A catalytic serine marks the active site of this target, an S1 family peptidase from Corynebacterium. The starting design was a 63-residue minibinder, modelled with its tail beside that serine and its strands against the neighbouring surface.

Target sequence: MHPAVAGFDKHGNKVGITAAHCGGPGTPVASLDNTKAGRIGTVARIGYGDISVIKFNKDVQLTRNYGRVSINRLGGVIPATGQQICKTGISTGTSCGPMLAISGPMLVSHLCGSFGDSGAPVYTRGRLVGIVNGGLFNLPSCRTPLQGPLHAPTGGTAWSVIKADLDDNGGVGAGFRLP

Starting binder: VDFSDDFDFSYRARYGDNHLHDFRFRFIDGVFEMFDNGRLIYRFDFDDLNDDFDDYFDYLRRY

Predicted starting complex, target first:
């Protein structure tokens, strides 16, 4: 299962936001995010900007922690070109790089990312700004910055787009707030 | 959805080879270029692909 940003919605559901290629509505979900082994949820829908909205089971324990990093704010700023942003992925851990552009729903950066990182939070100073989707421009993925600089820029979905989609839908995930 | 926002941005960083790199990233009119210390090291032209690559997320190698 891909990483997911966890929280509550206005309906009292426990919710995860991840990349859409993790499965369509009704797909069962198991998380390996290290907060709880064997935890189960179900994909509620696919959202605009290539995201999946997951409804977690009621016994799932949510966290603001992603590895050693805490996310304490949701959006509210757009990273400027050149601003350092970071992601924390299951496969590659935490890496940082410059924001390059925002193009429609897509946040483009020179972050290091690889297979298994889809759905990972993209953040700056503890503030969520997006989620990881994949690598751009037909360049190789990156497990660690030690591999050198020739790796794909990372494409992700901007949090402002995710929030708008959740709230416009009004169902699972609407009014998303951190745990 | 169009991938329509061009960019041209440079930054300096030290990578695992322990050398300082001046990178430039350009995406202009469907052409991506990466420069390392002023030398073109990568070029990708979306015009070399079929027109099917117009959607933002269809460009991605999924992670």
């Amino acid at each position: 299962m891909h990483p997911a940003v966890a929280g509550f919605d206005k309906h009292g559901n426990k919710v995860g936001i991840t990349a859409a290629h993790c499965g369509g509505p009704g797909t069962p979900v198991a998380s390996l995010d290290n907060t709880k082994a064997g935890r189960i949820g179900t994909v509620a829908r696919i959202g605009y900007g290539d995201i999946s909205v997951i409804k977690f089971n009621k016994d799932v324990q949510l966290t603001r922690n992603y590895g050693r990093v805490s996310i304490n704010r949701l959006g509210g700023v757009i990273p400027a070109t050149g601003q350092q942003i970071c992601k924390t992925g299951i496969s590659t851990g935490t890496s940082c790089g410059p924001m390059l552009a925002i193009s429609g729903p897509m946040l483009v950066s020179h972050l290091c990312g690889s297979f298994g990182d889809s759905g990972a939070p993209v953040y700056t100073r503890g503030r969520l700004v997006g989620i990881v989707n994949g690598g751009l421009f037909n360049l190789p993925s990156c497990r660690t910055p030690l591999q050198g600089p020739l790796h794909a820029p990372t494409g992700g979905t901007a949090w402002s787009v995710i929030k708008a989609d959740l709230d416009d839908n009004g169902g699972v995930g609407a009014g998303f707030r951190l745990p | 959805v169009d991938f329509s926002d061009d960019f041209d941005f440079s930054y300096r960083a030290r990578y695992g080879d322990n050398h300082l790199h001046d990178f430039r990233f350009r995406f202009i009119d469907g052409v991506f270029e990466m420069f390392d210390n002023g030398r073109l090291i990568y070029r990708f032209d979306f015009d070399d692909l079929n027109d099917d690559f117009d959607d933002y997320f269809d460009y991605l190698r999924r992670y």

Every structure and binding outcome here was computed, and nothing was measured. Each candidate added binder mutations to the incumbent, the best design up to that point, and was compared with it.

## Candidate 1: Y63→N

The binder's last residue, Y63, lay against the target's catalytic S118 and nearby G113, S114, G134, G135 and S141, with hydrogen bonds from both side chain and backbone. Y63→N was predicted to be deleterious, and no reliable binding pose emerged. Asparagine is probably too short to fill the pocket as tyrosine did.

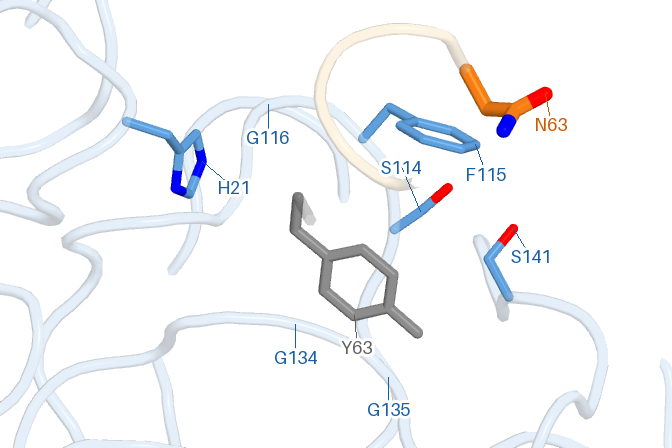
Y63→N laid onto the earlier pose near target H21, S114 and G135, with the old side chain gray, the new one orange and target residues blue. Here and below, any dashes link polar atoms that lie close in one sampled model; only those that persist from model to model count as bonds in the text.

## Candidate 2: F7→I + Y63→K

Binder F7 rested on target L100, A101 and F137, while Y63 occupied the active site. The pair was predicted to be severely damaging. The complex could not be modelled with confidence, so losing either aromatic ring may have contributed.

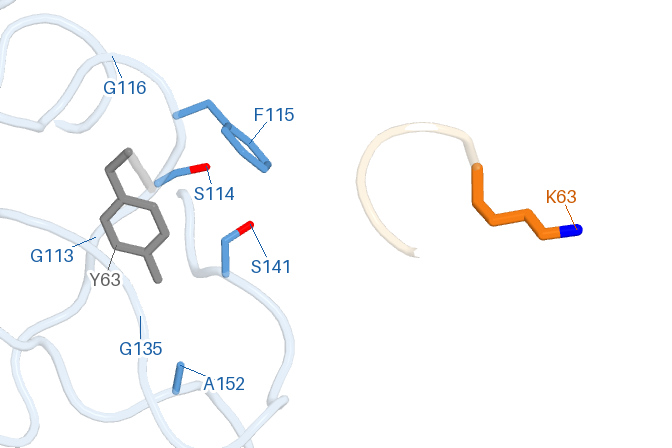
Y63→K overlaid on the earlier pose, with target G113, F115 and S141.

## Candidate 3: F25→M + Y63→L

Here the Y63 change came with one at binder F25, which touched target L100 and H110. The result was expected to be a weaker binder, and its placement was uncertain. Leucine lacks tyrosine's flat ring and hydroxyl, suggesting that hydrophobicity alone was insufficient, although F25→M may share the blame.

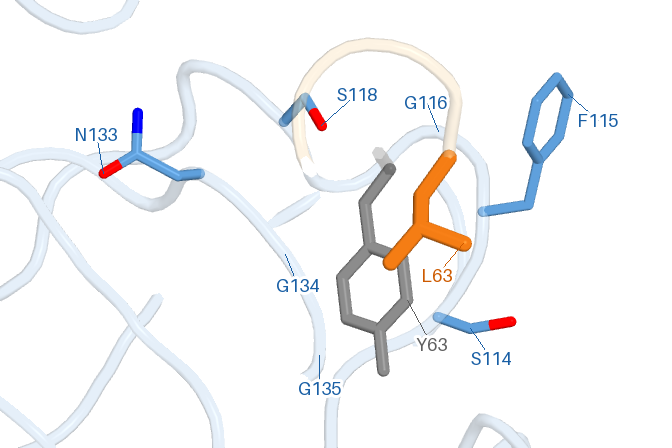
Y63→L beside target F115, S118 and N133.

## Candidate 4: Y56→L

Binder Y56, in the loop leading to the tail, touched only target M106. Y56→L was predicted to be highly beneficial and became the incumbent. Leucine kept M106 and reached target S103 and L136, probably fitting this largely nonpolar patch better. Elsewhere, binder S4 gained a backbone hydrogen bond to target I102, while binder F27 lost contact with target F137.

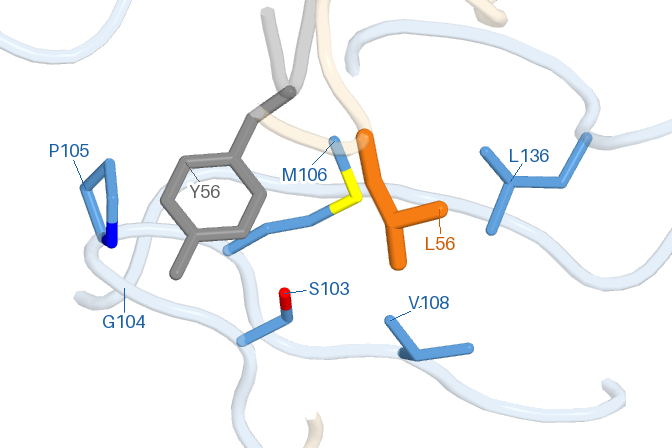
Y56→L among target S103, M106 and L136.

## Candidate 5: S4→Y + I41→F

Binder S4 made that backbone bond to target I102, and I41 sat on target P149 and L150. Enlarging both was predicted to be deleterious. Y4 touched target S103 but lost the bond, and F41 traded P149 for target L139. The extra bulk may have displaced the binder's N-terminus, since its F3 also lost contacts.

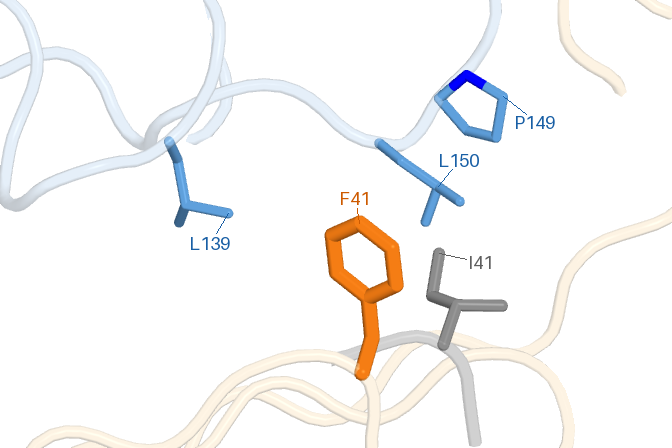
I41→F with target L139, P149 and L150.

## Candidate 6: F46→Y + R62→L

Binder F46 leaned on target F137, while R62 touched target H21 and formed a salt bridge with target D50. This candidate was expected to bind more weakly. Y46 and L62 kept the packing contacts, but the salt bridge disappeared, as did binder S4's backbone bond. Removing the charge beside an aspartate is a plausible cause, though it was not tested alone.

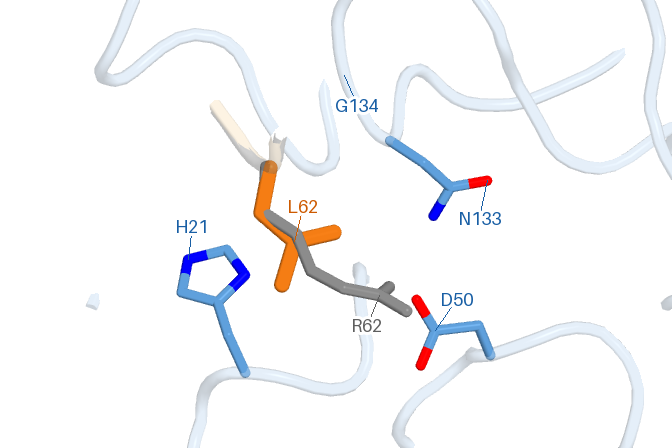
R62→L near target H21 and D50.

## Candidate 7: V1→H + Y11→V

Binder V1 only grazed target S103, whereas Y11 covered target G97 and P98 and hydrogen-bonded to target Q84. Together the mutations were predicted to be very damaging. Neither new residue held a stable contact, and binder F25 lost target P98. Y11→V is the likelier culprit, because valine offers neither the reach nor the hydroxyl.

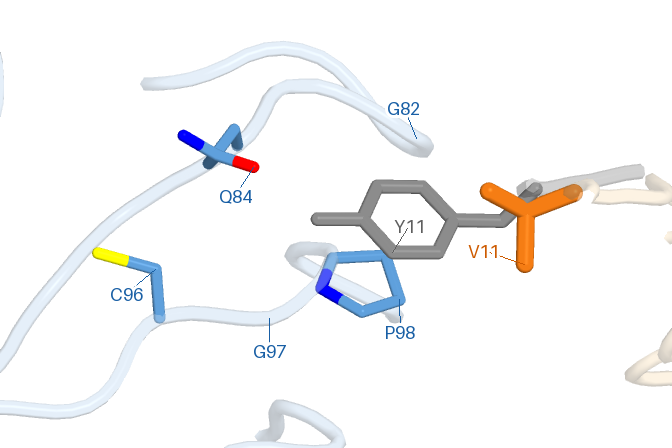
Y11→V facing target Q84, G97 and P98.

## Candidate 8: F3→L + L60→V

Binder F3 contacted target A101 and S103, and L60 nestled among target M106, N133, G134, G135 and L136. A weaker binder was expected from this pair. L3 gave up S103 and V60 gave up G135, so the smaller side chains probably filled their sites less well.

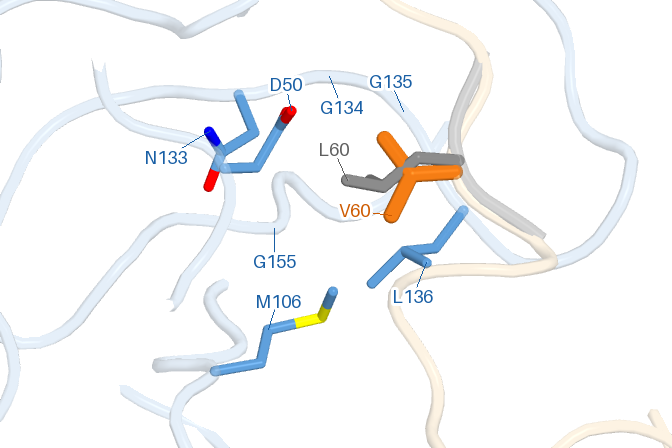
L60→V surrounded by target M106, N133, G135 and L136.

## Candidate 9: S4→F + Y11→R

Binder S4 supplied the backbone bond to target I102, and Y11 engaged target Q84, G97 and P98. The combination was predicted to be deleterious. F4 spread over target A101, I102, S103 and V108, but the bond and binder F3's contacts were lost, while R11 retained only P98. The added packing apparently could not offset these losses.

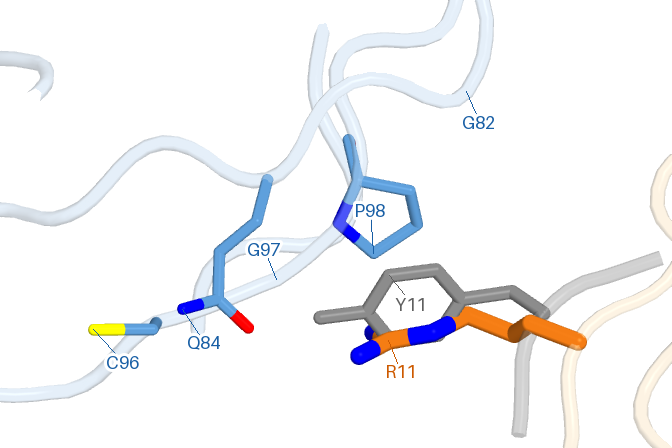
Y11→R alongside target Q84, G97 and P98.

## Candidate 10: D2→Q + Y42→M

The backbone of binder D2 hydrogen-bonded to target S103, and Y42 lay across target F137, L139 and L150. Changing both was predicted to be damaging. Q2 preserved the bond, but M42 held only F137, and binder Y59 picked up contacts there. Flexible methionine may cover this hydrophobic surface less well than a ring.

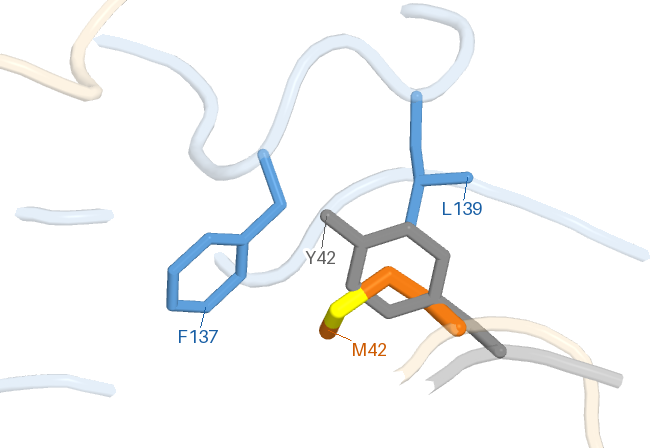
Y42→M near target F137 and L139, with the old binder laid onto the new pose.

## Candidate 11: Y15→F + Y42→F

Binder Y15 touched target P145, G148 and P149, and Y42 touched target F137, L139 and L150. Without their hydroxyls, the design was expected to be a weaker binder. F15 kept its partners, F42 lost L150, and binder Y11 shifted its hydrogen bond from target Q84 to target H110. These changes do not clearly implicate either mutation.

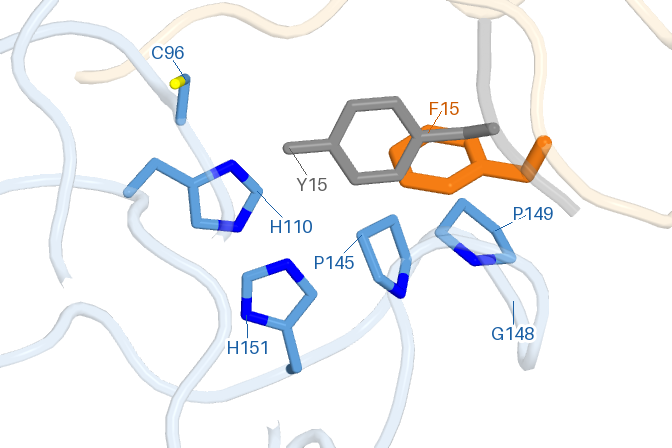
Y15→F next to target P145, G148 and P149.

## Candidate 12: F3→M

Binder F3 rested on target A101 and S103. On its own, F3→M was predicted to be deleterious. Methionine found no lasting contact, and the binder's hydrogen bonds to target I102 and Q84 vanished, although others formed. The ring probably helped hold the N-terminus in place.

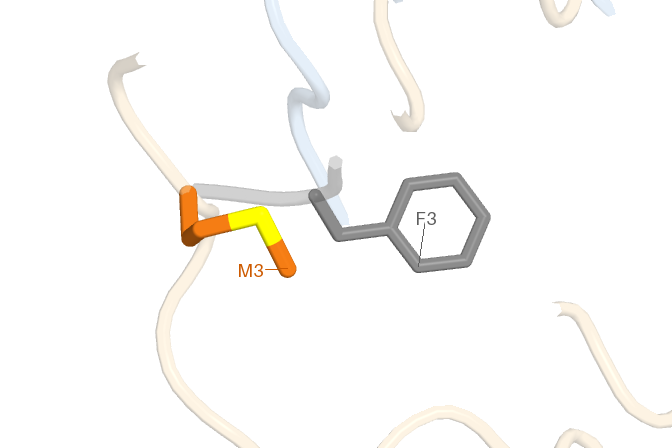
F3→M with the old binder laid onto the new pose and no target residue close enough to draw.

## Candidate 13: F9→L + Y63→E

Binder F9 covered target T81, G82, P98 and L100, and Y63 still filled the pocket by target S118. This design was expected to be a much weaker binder, and no trustworthy pose was found. Burying glutamate's charge could be costly, but the loss of F9's ring may also have mattered.

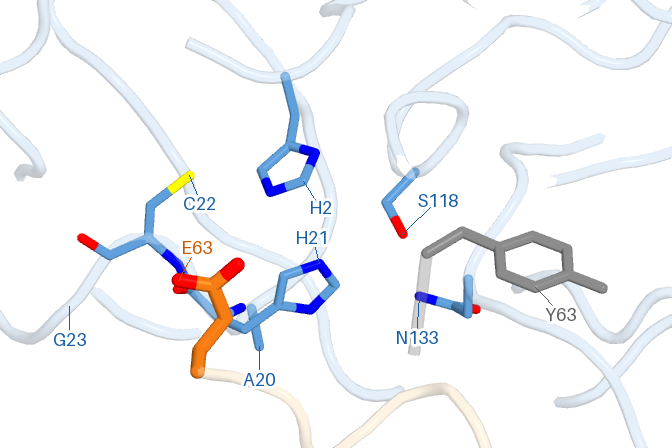
Y63→E superimposed on the earlier pose, with target H21, S118 and N133.

## Candidate 14: F23→L + F44→Q

Binder F23 sat against target P149, and F44 against target F137. The pair was predicted to be advantageous and became the incumbent. L23 kept P149, while Q44 had no persistent target contact. The contacts do not explain the gain, though they suggest that neither ring was essential.

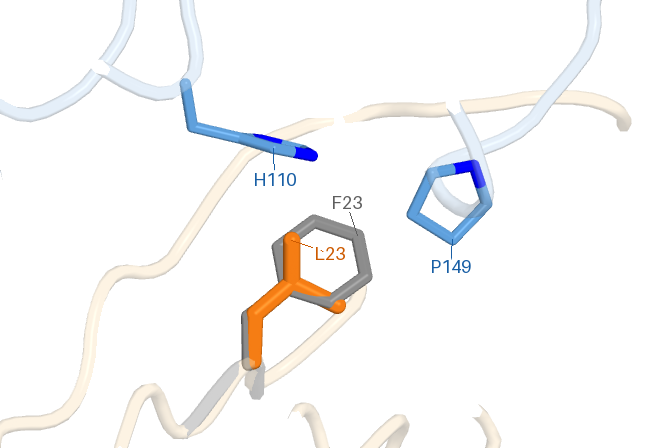
F23→L beside target H110 and P149.

## Candidate 15: Y42→F + L56→W

Binder Y42 spanned target F137, L139 and L150, and L56 touched target M106 and L136. This candidate was expected to be a stronger binder, and both mutations were kept. W56 retained those partners, packed against target S103 and hydrogen-bonded to it, as an indole NH allows. F42 again lost L150, binder Q44 reached F137, and binder S4's backbone bond disappeared. Tryptophan is a plausible source of the gain, but neither mutation was isolated.

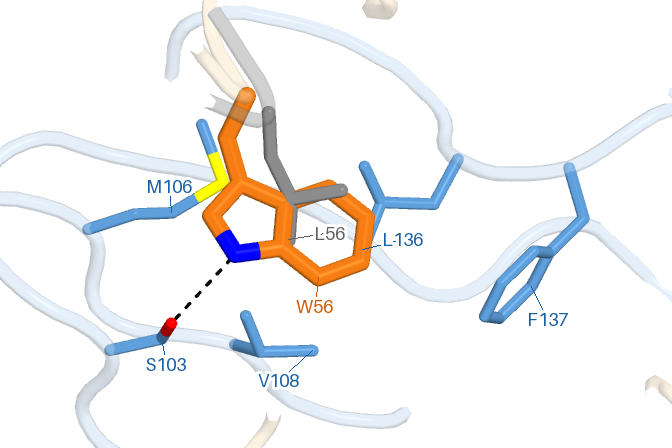
L56→W among target S103, M106 and L136.

## What the target wants

Candidate 15 was the best overall, carrying F23→L + Y42→F + F44→Q + Y56→W relative to the start. It had a confidently modelled interface and was expected to be a much stronger binder than the starting design.

Final binder: VDFSDDFDFSYRARYGDNHLHDLRFRFIDGVFEMFDNGRLIFRQDFDDLNDDFDDWFDYLRRY

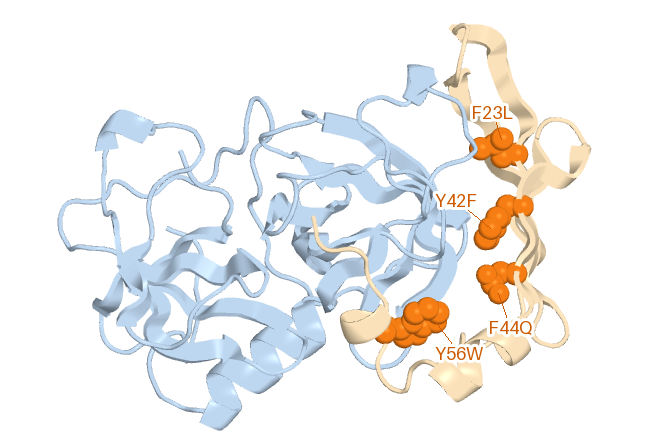
The whole final complex, with the target pale blue, the binder pale orange and side chains that differ from the start as orange spheres.

The predictions favor tyrosine at binder position 63, filling the pocket by target S118. Every candidate that replaced it lost a dependable pose. At binder position 56, they favor a hydrophobic side chain that reaches target S103 and L136 as well as M106, which leucine and tryptophan did and tyrosine did not. Phenylalanine at binder position 3 also has direct support against methionine.

Paired mutations give more tentative support to binder R62 opposite target D50, binder L60 beside target M106 and binder Y11 across target Q84 and P98. They also favor rings at binder positions 7, 9 and 25 around target L100, and at 42 over target F137 and L139. Binder positions 23 and 44 could do without theirs.

The changes to avoid, on these predictions, are replacing the terminal tyrosine, stripping those aromatic contacts, removing the charge that faces target D50 and crowding binder position 4 with a large ring.